# Substitutions in an antibody Fv against a nucleotide pyrophosphohydrolase

The target is a nucleotide pyrophosphohydrolase from Lactobacillaceae: MDNEIIKKLIEFRDEREWSKYHTLKNLAISVNLEASEILEFFQWKDDLENDEKEQISEEIADTLIYLLYMCEKLDVNPNEIILNKIMKNKQRKWEKLENDERCNN

The starting Fv, with VH and VL each numbered sequentially, is: VH: EVKLQQSGAELVKPGASVKLSCTASGFTLTDVQVHWVKQRPGQGLEWIGRIDLDKNTIKYDPKFQGKATITVDMYSNIAYLRLTSLTSEDTAVYYCGRLFRPPIEFLWGAGTTVTVSS VL: DIELTQSPSSVPVTLGESVSISCRSSTSLLFAVLPLKKYWFLQRPGQSPQLLIYYGSQRYSGVSDRFSGSGSGTDFTLRISRVEAGDFGVYYCLQTLRKADTFGSGTKLEIK

Modelled complex:
Amino acid sequence: MDNEIIKKLIEFRDEREWSKYHTLKNLAISVNLEASEILEFFQWKDDLENDEKEQISEEIADTLIYLLYMCEKLDVNPNEIILNKIMKNKQRKWEKLENDERCNN
Amino acid sequence: EVKLQQSGAELVKPGASVKLSCTASGFTLTDVQVHWVKQRPGQGLEWIGRIDLDKNTIKYDPKFQGKATITVDMYSNIAYLRLTSLTSEDTAVYYCGRLFRPPIEFLWGAGTTVTVSS
Amino acid sequence: DIELTQSPSSVPVTLGESVSISCRSSTSLLFAVLPLKKYWFLQRPGQSPQLLIYYGSQRYSGVSDRFSGSGSGTDFTLRISRVEAGDFGVYYCLQTLRKADTFGSGTKLEIK
């Protein structure tokens, strides 16, 4: 995730004085609410309608935005936590990776 | 003081249109949802629709598609509900409500009575 | 289309009794309906509705702890303990979804 995107999200939050509302609990609730709006597209069907791509993309973006605000609140880098998790999911340990603390796969 | 002031009672003829207003004071109509709700005499609450000013979306209950139009003038800080082709079925009290989250704050107007004569 | 059916439609109650009001969605959902989408309102005679419970179980500011919300899936319940004179009126549940919100059919709480 680009650091410029995170910077813009923080500026957007601060212009509206929302930082006082961005507790981890409130952010997690917001992630859940937005993710559930993604699910609603599939309540009665397995596939999107032809004209729904933009709409579902907006809900995906809302979900990602709140997840990025959670990363900011936890002072973690989203790229790093994703790459570290991908490495763990592969169930491999690379001796060089453990020494460098970086994922080569 | 945060409140919603609704316009006064309306007496209108069948077939006409009416535009109801809901004026926000103590807060700006940005990043909130404004909901409109109908209540016929002796009946329950019916959700008409909402405008979400954070997501820039408007949603209506299918029963009100083509009957109701929700708009907002952000410069005057007024939300509107326009009802067209009025019939006796449209005689009701119409409430506006403002939802802010998080945290949840829900503020109701006092309602506007619309009476369709006939 | 989603309908919310409240039960009972009317209930006479003696002051000091406890009562439960249910709200049931007509929809068989492929996914669990989240408590976060459920709200409860009270409308006293001649007044605007007022929020009691949000997110299924959270009491709104200033609402007595005699009110509690619970439930999961398609079935939600509002419980009122030790009913007081100010509790009489009509109770509505609300389900908020992306496409549309829906009020329940209403439950009138009245003096026995």
């Amino acid at each position: 995730m680009d650091n410029e995107i995170i910077k813009k999200l923080i500026e957007f939050r601060d212009e509206r004085e929302w930082s006082k509302y961005h507790t981890l609990k409130n952010l997690a609730i917001s992630v859940n609410l937005e993710a559930s709006e993604i699910l609603e597209f599939f309540q009665w069907k397995d596939d999107l309608e032809n004209d729904e791509k933009e709409q579902i993309s907006e809900e995906i973006a809302d979900t990602l935005i709140y997840l990025l605000y959670m990363c900011e609140k936890l002072d973690v880098n989203p790229n790093e936590i994703i790459l570290n998790k991908i490495m763990k999911n592969k169930q491999r340990k690379w001796e060089k990776l453990e020494n460098d603390e970086r994922c080569n796969n | 003081e945060v409140k919603l002031q609704q316009s006064g009672a309306e007496l209108v003829k069948p077939g006409a249109s009416v535009k109801l207003s809901c004026t926000a004071s103590g807060f700006t109509l940005t990043d909130v949802q404004v909901h409109w709700v109908k209540q016929r005499p002796g009946q329950g609450l019916e959700w008409i629709g909402r405008i979400d000013l954070d997501k820039n979306t408007i949603k209506y209950d299918p029963k009100f598609q083509g009957k109701a139009t929700i708009t907002v003038d952000m410069y005057s800080n007024i939300a509107y509900l326009r009802l067209t082709s009025l019939t006796s079925e449209d005689t009701a009290v119409y409430y506006c409500g403002r939802l802010f989250r998080p945290p949840i704050e829900f503020l109701w107007g006092a309602g506007t009575t619309v009476t369709v004569s006939s | 289309d989603i309908e919310l059916t409240q039960s009972p439609s009317s209930v006479p109650v003696t002051l000091g009794e406890s009562v439960s009001i249910s709200c049931r969605s007509s929809t068989s959902l492929l996914f669990a309906v989240l408590p976060l989408k459920k709200y409860w309102f009270l409308q006293r005679p001649g007044q605007s509705p007022q929020l009691l419970i949000y997110y299924g179980s959270q009491r709104y500011s200033g609402v007595s702890d005699r009110f509690s919300g619970s439930g999961s899936g398609t079935d939600f319940t509002l419980r009122i303990s030790r009913v007081e004179a100010g509790d009489f009126g009509v109770y509505y549940c609300l389900q908020t979804l992306r496409k549309a919100d829906t009020f329940g059919s209403g439950t009138k709480l009245e003096i026995k």

Every structure and every effect on binding described here is a computed prediction, with nothing measured.

## Step 1: VL F31L/R98K

VL F31 rests on target L39 and F42, while VL R98 contacts target E37, E40, F41 and Q55 and salt-bridges to E59. What do these conservative substitutions do?

The variant ranks lower, and its placement on the target is uncertain. Lost aromatic surface or lysine's more limited hydrogen bonding could be responsible, but the two cannot be separated.

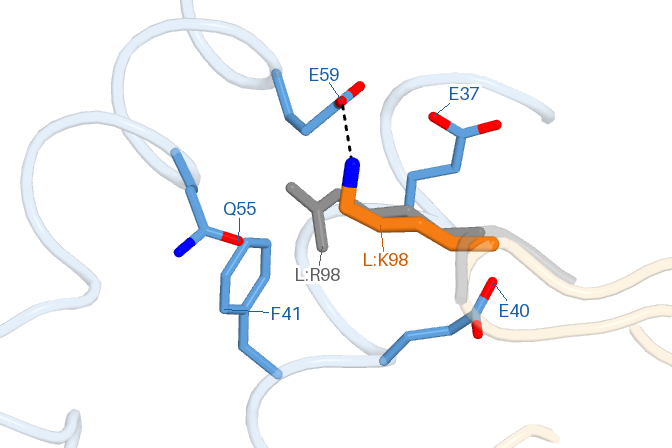
VL R98K near target E37, E40, F41, Q55 and E59, with the old side chain gray, the new one orange and the target blue. Dashes in these pictures mark polar contacts in a single prediction; only those that persist from model to model count as bonds in the text.

## Step 2: VL K37G

In CDR-L1, VL K37 hydrogen-bonds to target S36 and pairs with target E40. What happens without its side chain?

The design ranks far lower, and no reliable binding geometry emerges. The lost bonds need not be the cause, since glycine's flexible backbone may unsettle the loop itself.

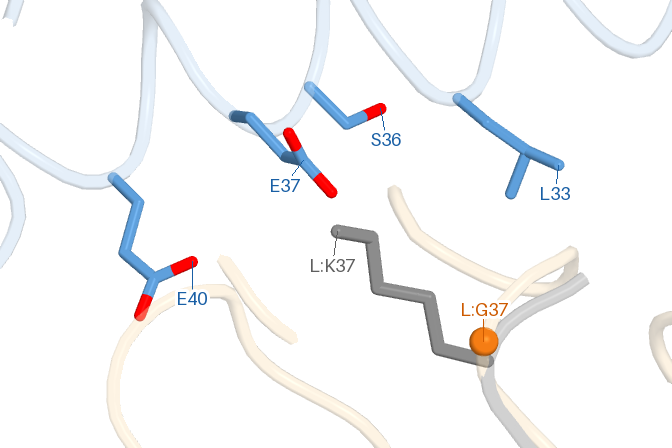
VL K37G beside target L33, S36, E37 and E40.

## Step 3: VH D31L/VL L30A

VH D31 lies against target W18 and salt-bridges to R16, and VL L30 touches target Q43. How do leucine and alanine compare?

The ranking is about the same, so the baseline stays. VH L31 still meets both target residues, while VL A30 has no lasting contact. The salt bridge seems dispensable, perhaps offset by new packing of VH D54 on target W18 and VL S28 on target W44.

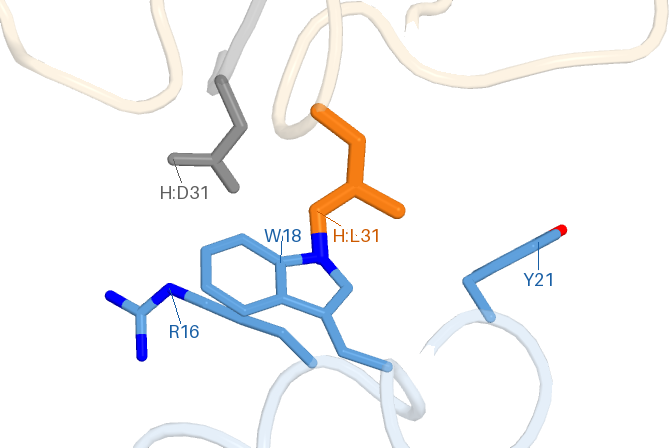
VH D31L with target R16, W18 and Y21.

## Step 4: VL L30N/L97K

These leucines touch target Q43 and E40, respectively. What comes of giving polar partners polar neighbors?

The variant ranks level with the baseline and is not kept. VL N30 hydrogen-bonds to the target backbone at F42, Q43 and K45, but VL K97 only grazes target E40, and VL R98 loses its salt bridge to target E59. Gains and losses may cancel.

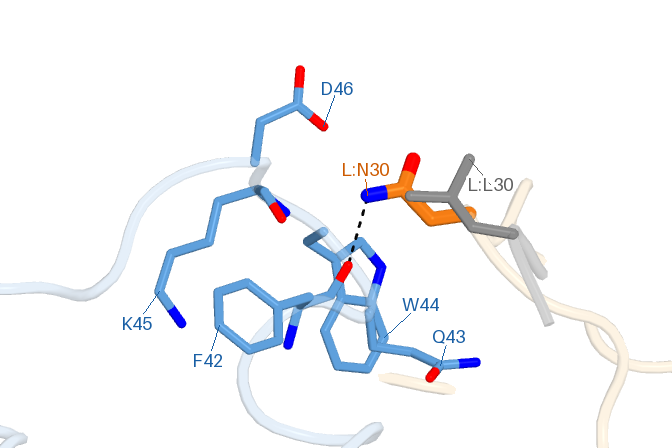
VL L30N alongside target F42 through D46.

## Step 5: VH F100N/VL L97M

VH F100 in CDR-H3 leans on target Y21, and VL L97 in CDR-L3 on target E40. What if they become asparagine and methionine?

The rank hardly moves, and the baseline stands. VL M97 preserves the contact, whereas VH N100 disengages. New contacts from VH D31 and D54 to target W18 may compensate for the missing ring.

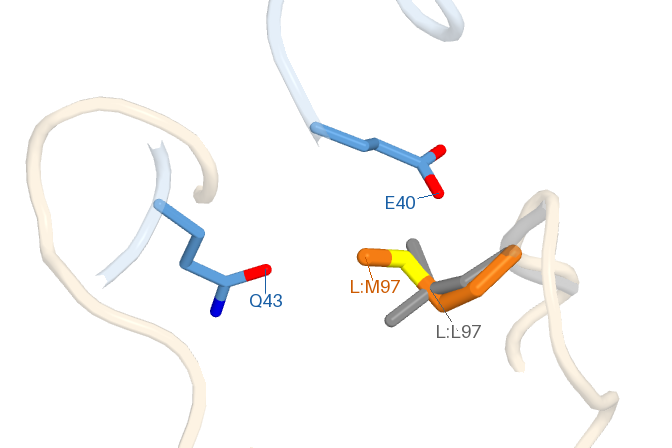
VL L97M near target E40 and Q43.

## Step 6: VH I104F/VL L30S

VH I104 has no consistent partner on the target, and VL L30 touches target Q43. What follows from enlarging the first and shrinking the second?

The pair is predicted to stabilize the complex and becomes the baseline. VH F104 settles against target N26, I29 and L33, while VL S30 skims target L39 and Q43. VH R101 also gains a salt bridge to target E34. A ring covering this partly hydrophobic helix face is a plausible reason, though neither substitution is tested alone.

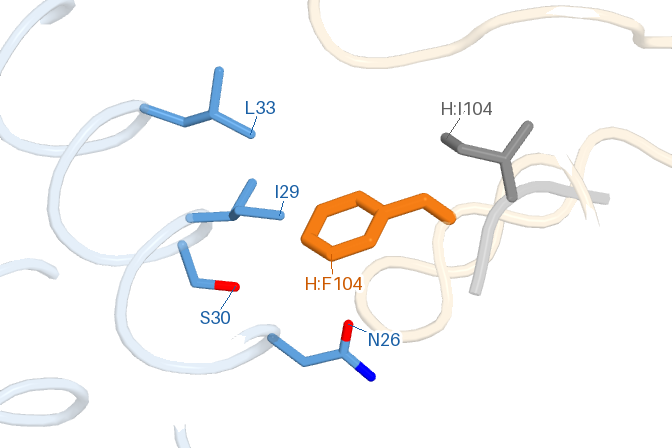
VH I104F with target N26, I29, S30 and L33.

## Step 7: VH D31I/F104L

VH D31 contacts target R16 and W18, and VH F104 covers target N26, I29 and L33. How do aliphatic side chains fare at both sites?

They rank lower. VH I31 keeps the packing without the salt bridge, but VH L104 loses steady contact, and VH R101 no longer pairs with target E34. Since the variant carrying VH D31L holds its rank in step 3, the lost ring is the likelier cause.

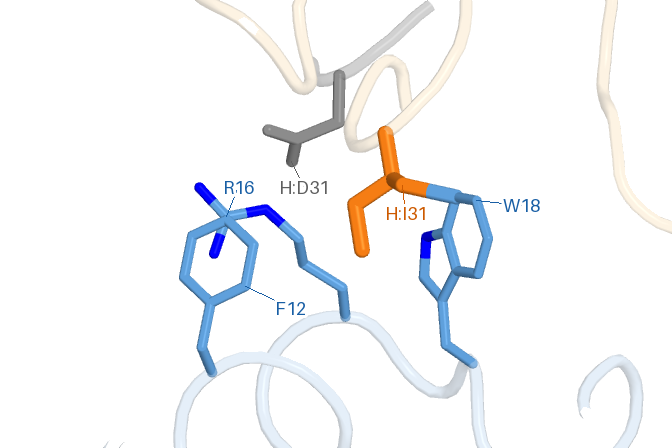
VH D31I beside target F12, R16 and W18.

## Step 8: VL S30M/K37V

VL S30 skims target L39 and Q43, while VL K37 bonds to target S36 and E40. What if both turn hydrophobic?

Predicted stability is essentially unchanged, and the pair is set aside. VL M30 brushes target F42 and Q43, and VL V37 makes no persistent contact. Nearby, VL L34 and K38 pick up target S36 and L33, respectively. The lysine's bonds thus appear replaceable here, which supports loop flexibility as an explanation for step 2.

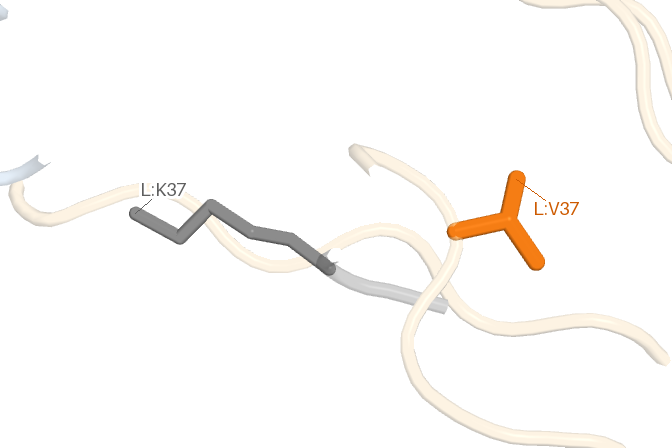
VL K37V, with the old binder laid onto the new pose and no target residue close enough to draw.

## Step 9: VL L29E/L97I

VL L29 sits against target Q43, and VL L97 against target E40. What is the effect of an acid at one and a β-branched residue at the other?

The variant ranks far lower and cannot be placed with confidence. Glutamate may be repelled by this acidic region, which includes target E40 and D46, although isoleucine could also contribute.

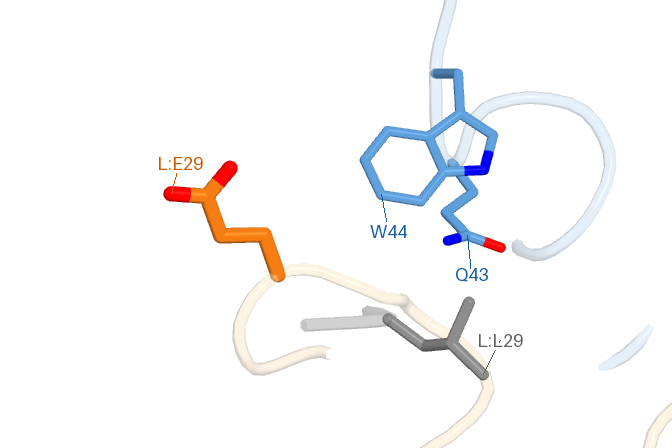
VL L29E near target Q43 and W44, with the variant laid onto the earlier design's pose.

## Step 10: VH P102H

VH P102 touches target Y21 and N26. How does CDR-H3 respond to histidine here?

The substitution is predicted to destabilize the complex. VH H102 meets target W18 instead, and its neighbors VH F100, R101 and F104 lose contacts with target Y21, E34 and N26, respectively. Proline's constrained backbone probably helps position the loop.

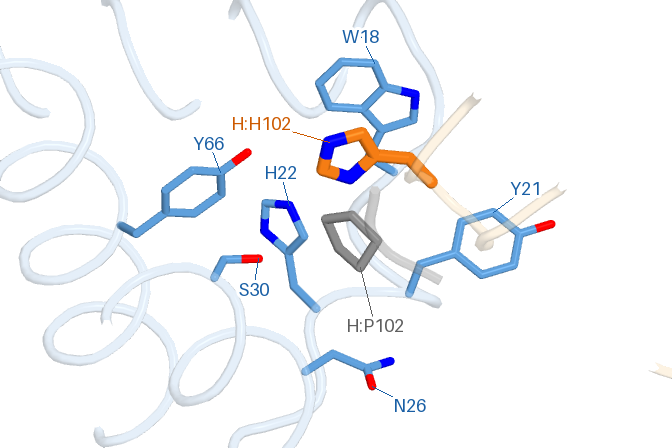
VH P102H among target W18, Y21, H22, N26, S30 and Y66.

## Step 11: VL Y55W

In CDR-L2, VL Y55 lies on target I29, N32 and L33 and hydrogen-bonds to N32. What does a larger ring do?

Tryptophan ranks lower. It retains only target I29, while VH F104 loses target N26 and I29 and VH R101 loses its salt bridge. The missing hydroxyl likely matters, and the extra bulk may disturb the patch shared with VH F104.

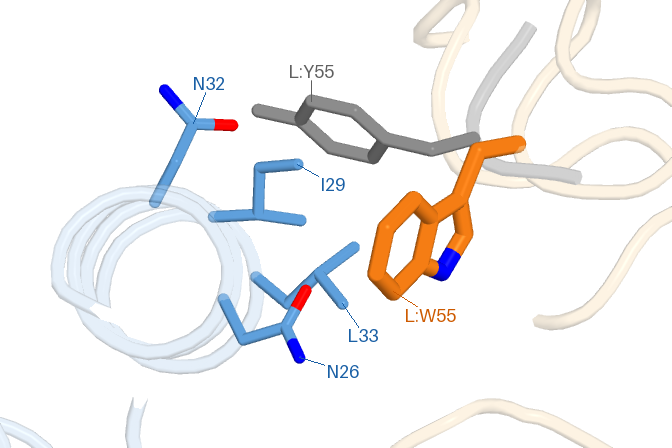
VL Y55W with target N26, I29, N32 and L33.

## Step 12: VL S30R

VL S30 makes only glancing contact with target L39 and Q43. What changes with a long, positive side chain?

Arginine is predicted to stabilize the complex and joins the baseline. It hydrogen-bonds to the backbone of target F42 and K45, engages Q43 through packing and its own backbone, and salt-bridges to D46. Asparagine makes similar hydrogen bonds in step 4, so charge pairing may be the difference, though that variant also differs elsewhere.

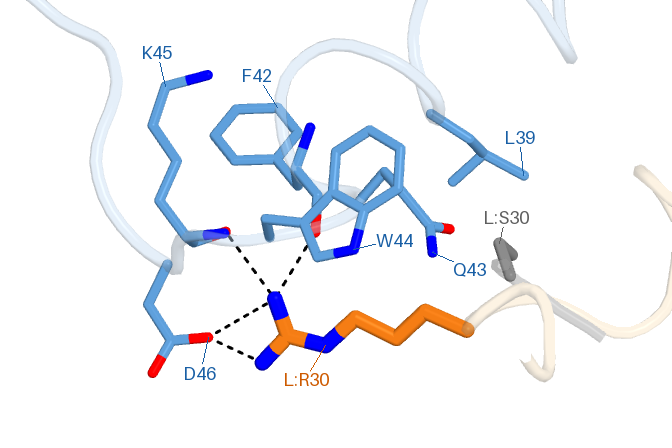
VL S30R beside target L39 and F42 through D46.

## Step 13: VH F104W/VL R98S

VH F104 covers target N26, I29 and L33, and VL R98 engages target E40, F41, Q55 and E59. What results when the first grows and the second shrinks?

The design ranks lower. VH W104 keeps those partners and adds target S30, but VL S98 holds only target E40. Losing arginine's reach and charge is the more apparent cost, although tryptophan may share responsibility.

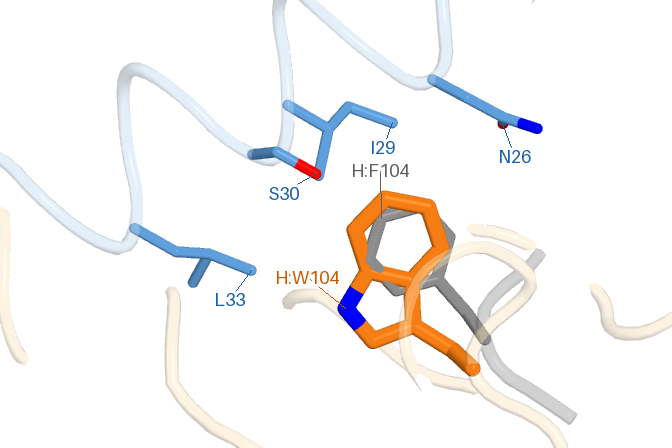
VH F104W with target N26, I29, S30 and L33.

## Step 14: VL R30Y

VL R30 bonds to target F42, Q43, K45 and D46. How does tyrosine compare?

It is predicted to destabilize the complex. VL Y30 finds no lasting partner, presumably because a neutral, rigid ring cannot reproduce arginine's charge and spread of hydrogen-bond donors.

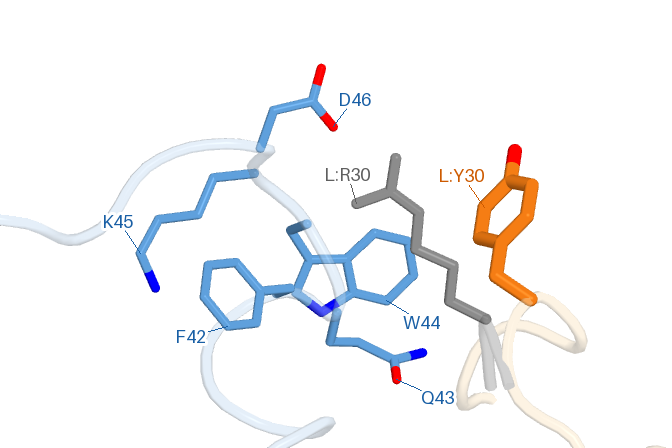
VL R30Y near target F42 through D46.

## Step 15: VH F104L/VL L34R

VH F104 rests on target N26, I29 and L33, and VL L34 on target S36 and E40. What do leucine and arginine bring to these sites?

This pair ranks far lower. VH L104 reaches only target L33, and VL R34 grazes target N32 and S36 without pairing with E40. The drop exceeds that in step 7, suggesting that arginine adds to the cost of losing the ring, though the baselines differ.

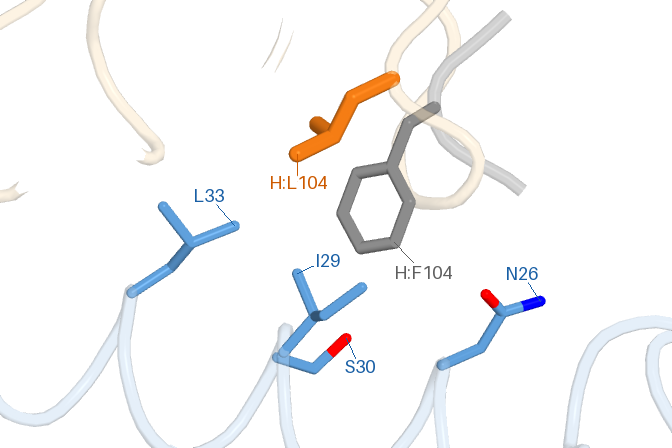
VH F104L beside target N26, I29, S30 and L33.

## Step 16: VH P103E/VL K99S

VH P103 touches target Y21, and VL K99 just reaches target E40. What happens when both change, making the Fv more negative?

The variant ranks higher and becomes the baseline. VH E103 and VL S99 keep the same partners. VH P102 gains target W18 and loses N26, while VH R101 loses target L33 and Y66. These contacts do not explain the gain, and neither substitution can be credited alone.

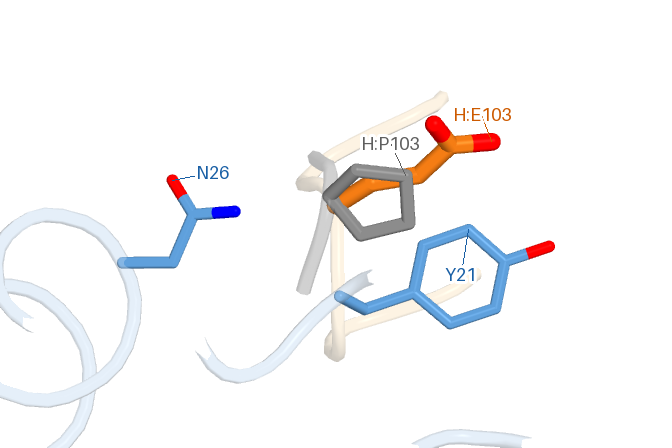
VH P103E with target Y21 and N26.

## Step 17: VL R30H

VL R30 still holds the target backbone at F42 and K45 and pairs with target D46. What does histidine make of this site?

Histidine ranks lower. It forms no steady contact, and VL L34 slips off target S36 and E40. Shorter and mostly uncharged, histidine probably cannot bridge the backbone and the acid as arginine does.

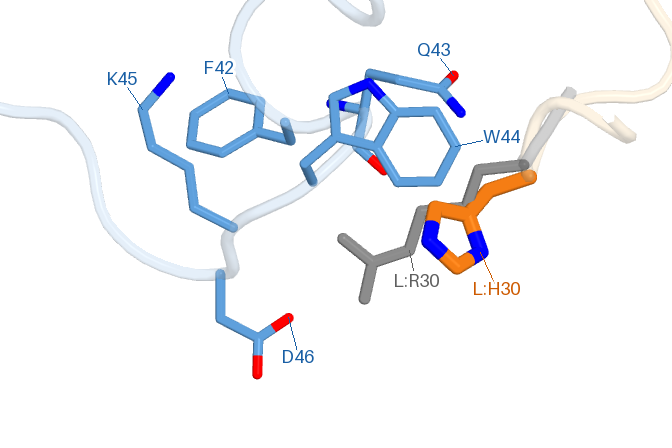
VL R30H alongside target F42 through D46.

## Step 18: VH E103Y

VH E103 lies against target Y21. What if it too becomes tyrosine?

The rank is about the same, so glutamate stays. VH Y103 also contacts target Y21, suggesting that this position does not depend on a negative charge.

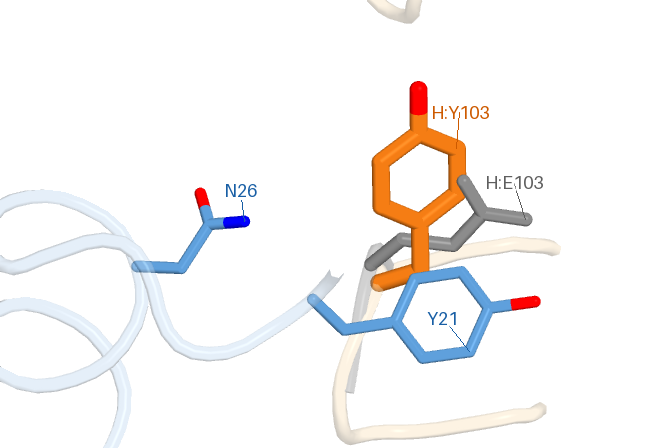
VH E103Y near target Y21 and N26.

## What the predictions favor

The best design comes from step 16 and carries VH P103E/I104F and VL L30R/K99S. It ranks far higher than the start, with a moderately confident predicted interface.

Its sequence is: VH: EVKLQQSGAELVKPGASVKLSCTASGFTLTDVQVHWVKQRPGQGLEWIGRIDLDKNTIKYDPKFQGKATITVDMYSNIAYLRLTSLTSEDTAVYYCGRLFRPEFEFLWGAGTTVTVSS VL: DIELTQSPSSVPVTLGESVSISCRSSTSLRFAVLPLKKYWFLQRPGQSPQLLIYYGSQRYSGVSDRFSGSGSGTDFTLRISRVEAGDFGVYYCLQTLRSADTFGSGTKLEIK

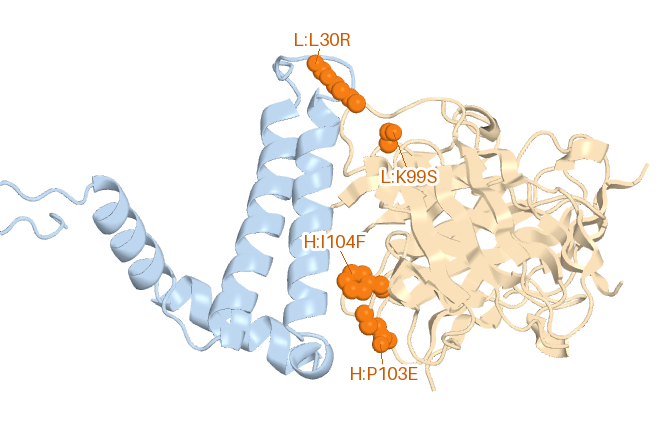
The whole final complex, with the target pale blue, the binder pale orange and side chains that differ from the start as orange spheres.

The predictions favor aromatic cover for the target helix around I29 and L33, supplied by VH F104 and VL Y55, which also hydrogen-bonds to target N32. They favor long, positive side chains at particular acidic sites. The clearest case is VL R30, which joins target D46 to backbone contacts at F42 and K45. VL R98 reaches target E59, and both variants replacing it rank lower, though each carries another substitution. VH K55 pairs with target E34, E37, E59 and D62 but is never varied.

Around target W18 and Y21, the predictions prefer proline to histidine at VH 102, while VH 31, 100 and 103 appear more tolerant. VL F31 and L34 provide further packing along the target helix.

The substitutions to avoid, by these predictions, are glycine at VL 37, tryptophan at VL 55, and tyrosine or histidine in place of VL R30. Leucine at VH 104, glutamate at VL 29 and arginine at VL 34 are suspect on paired evidence only. Although the target surface is acidic, added positive charge seems to help only where the side chain can reach a partner.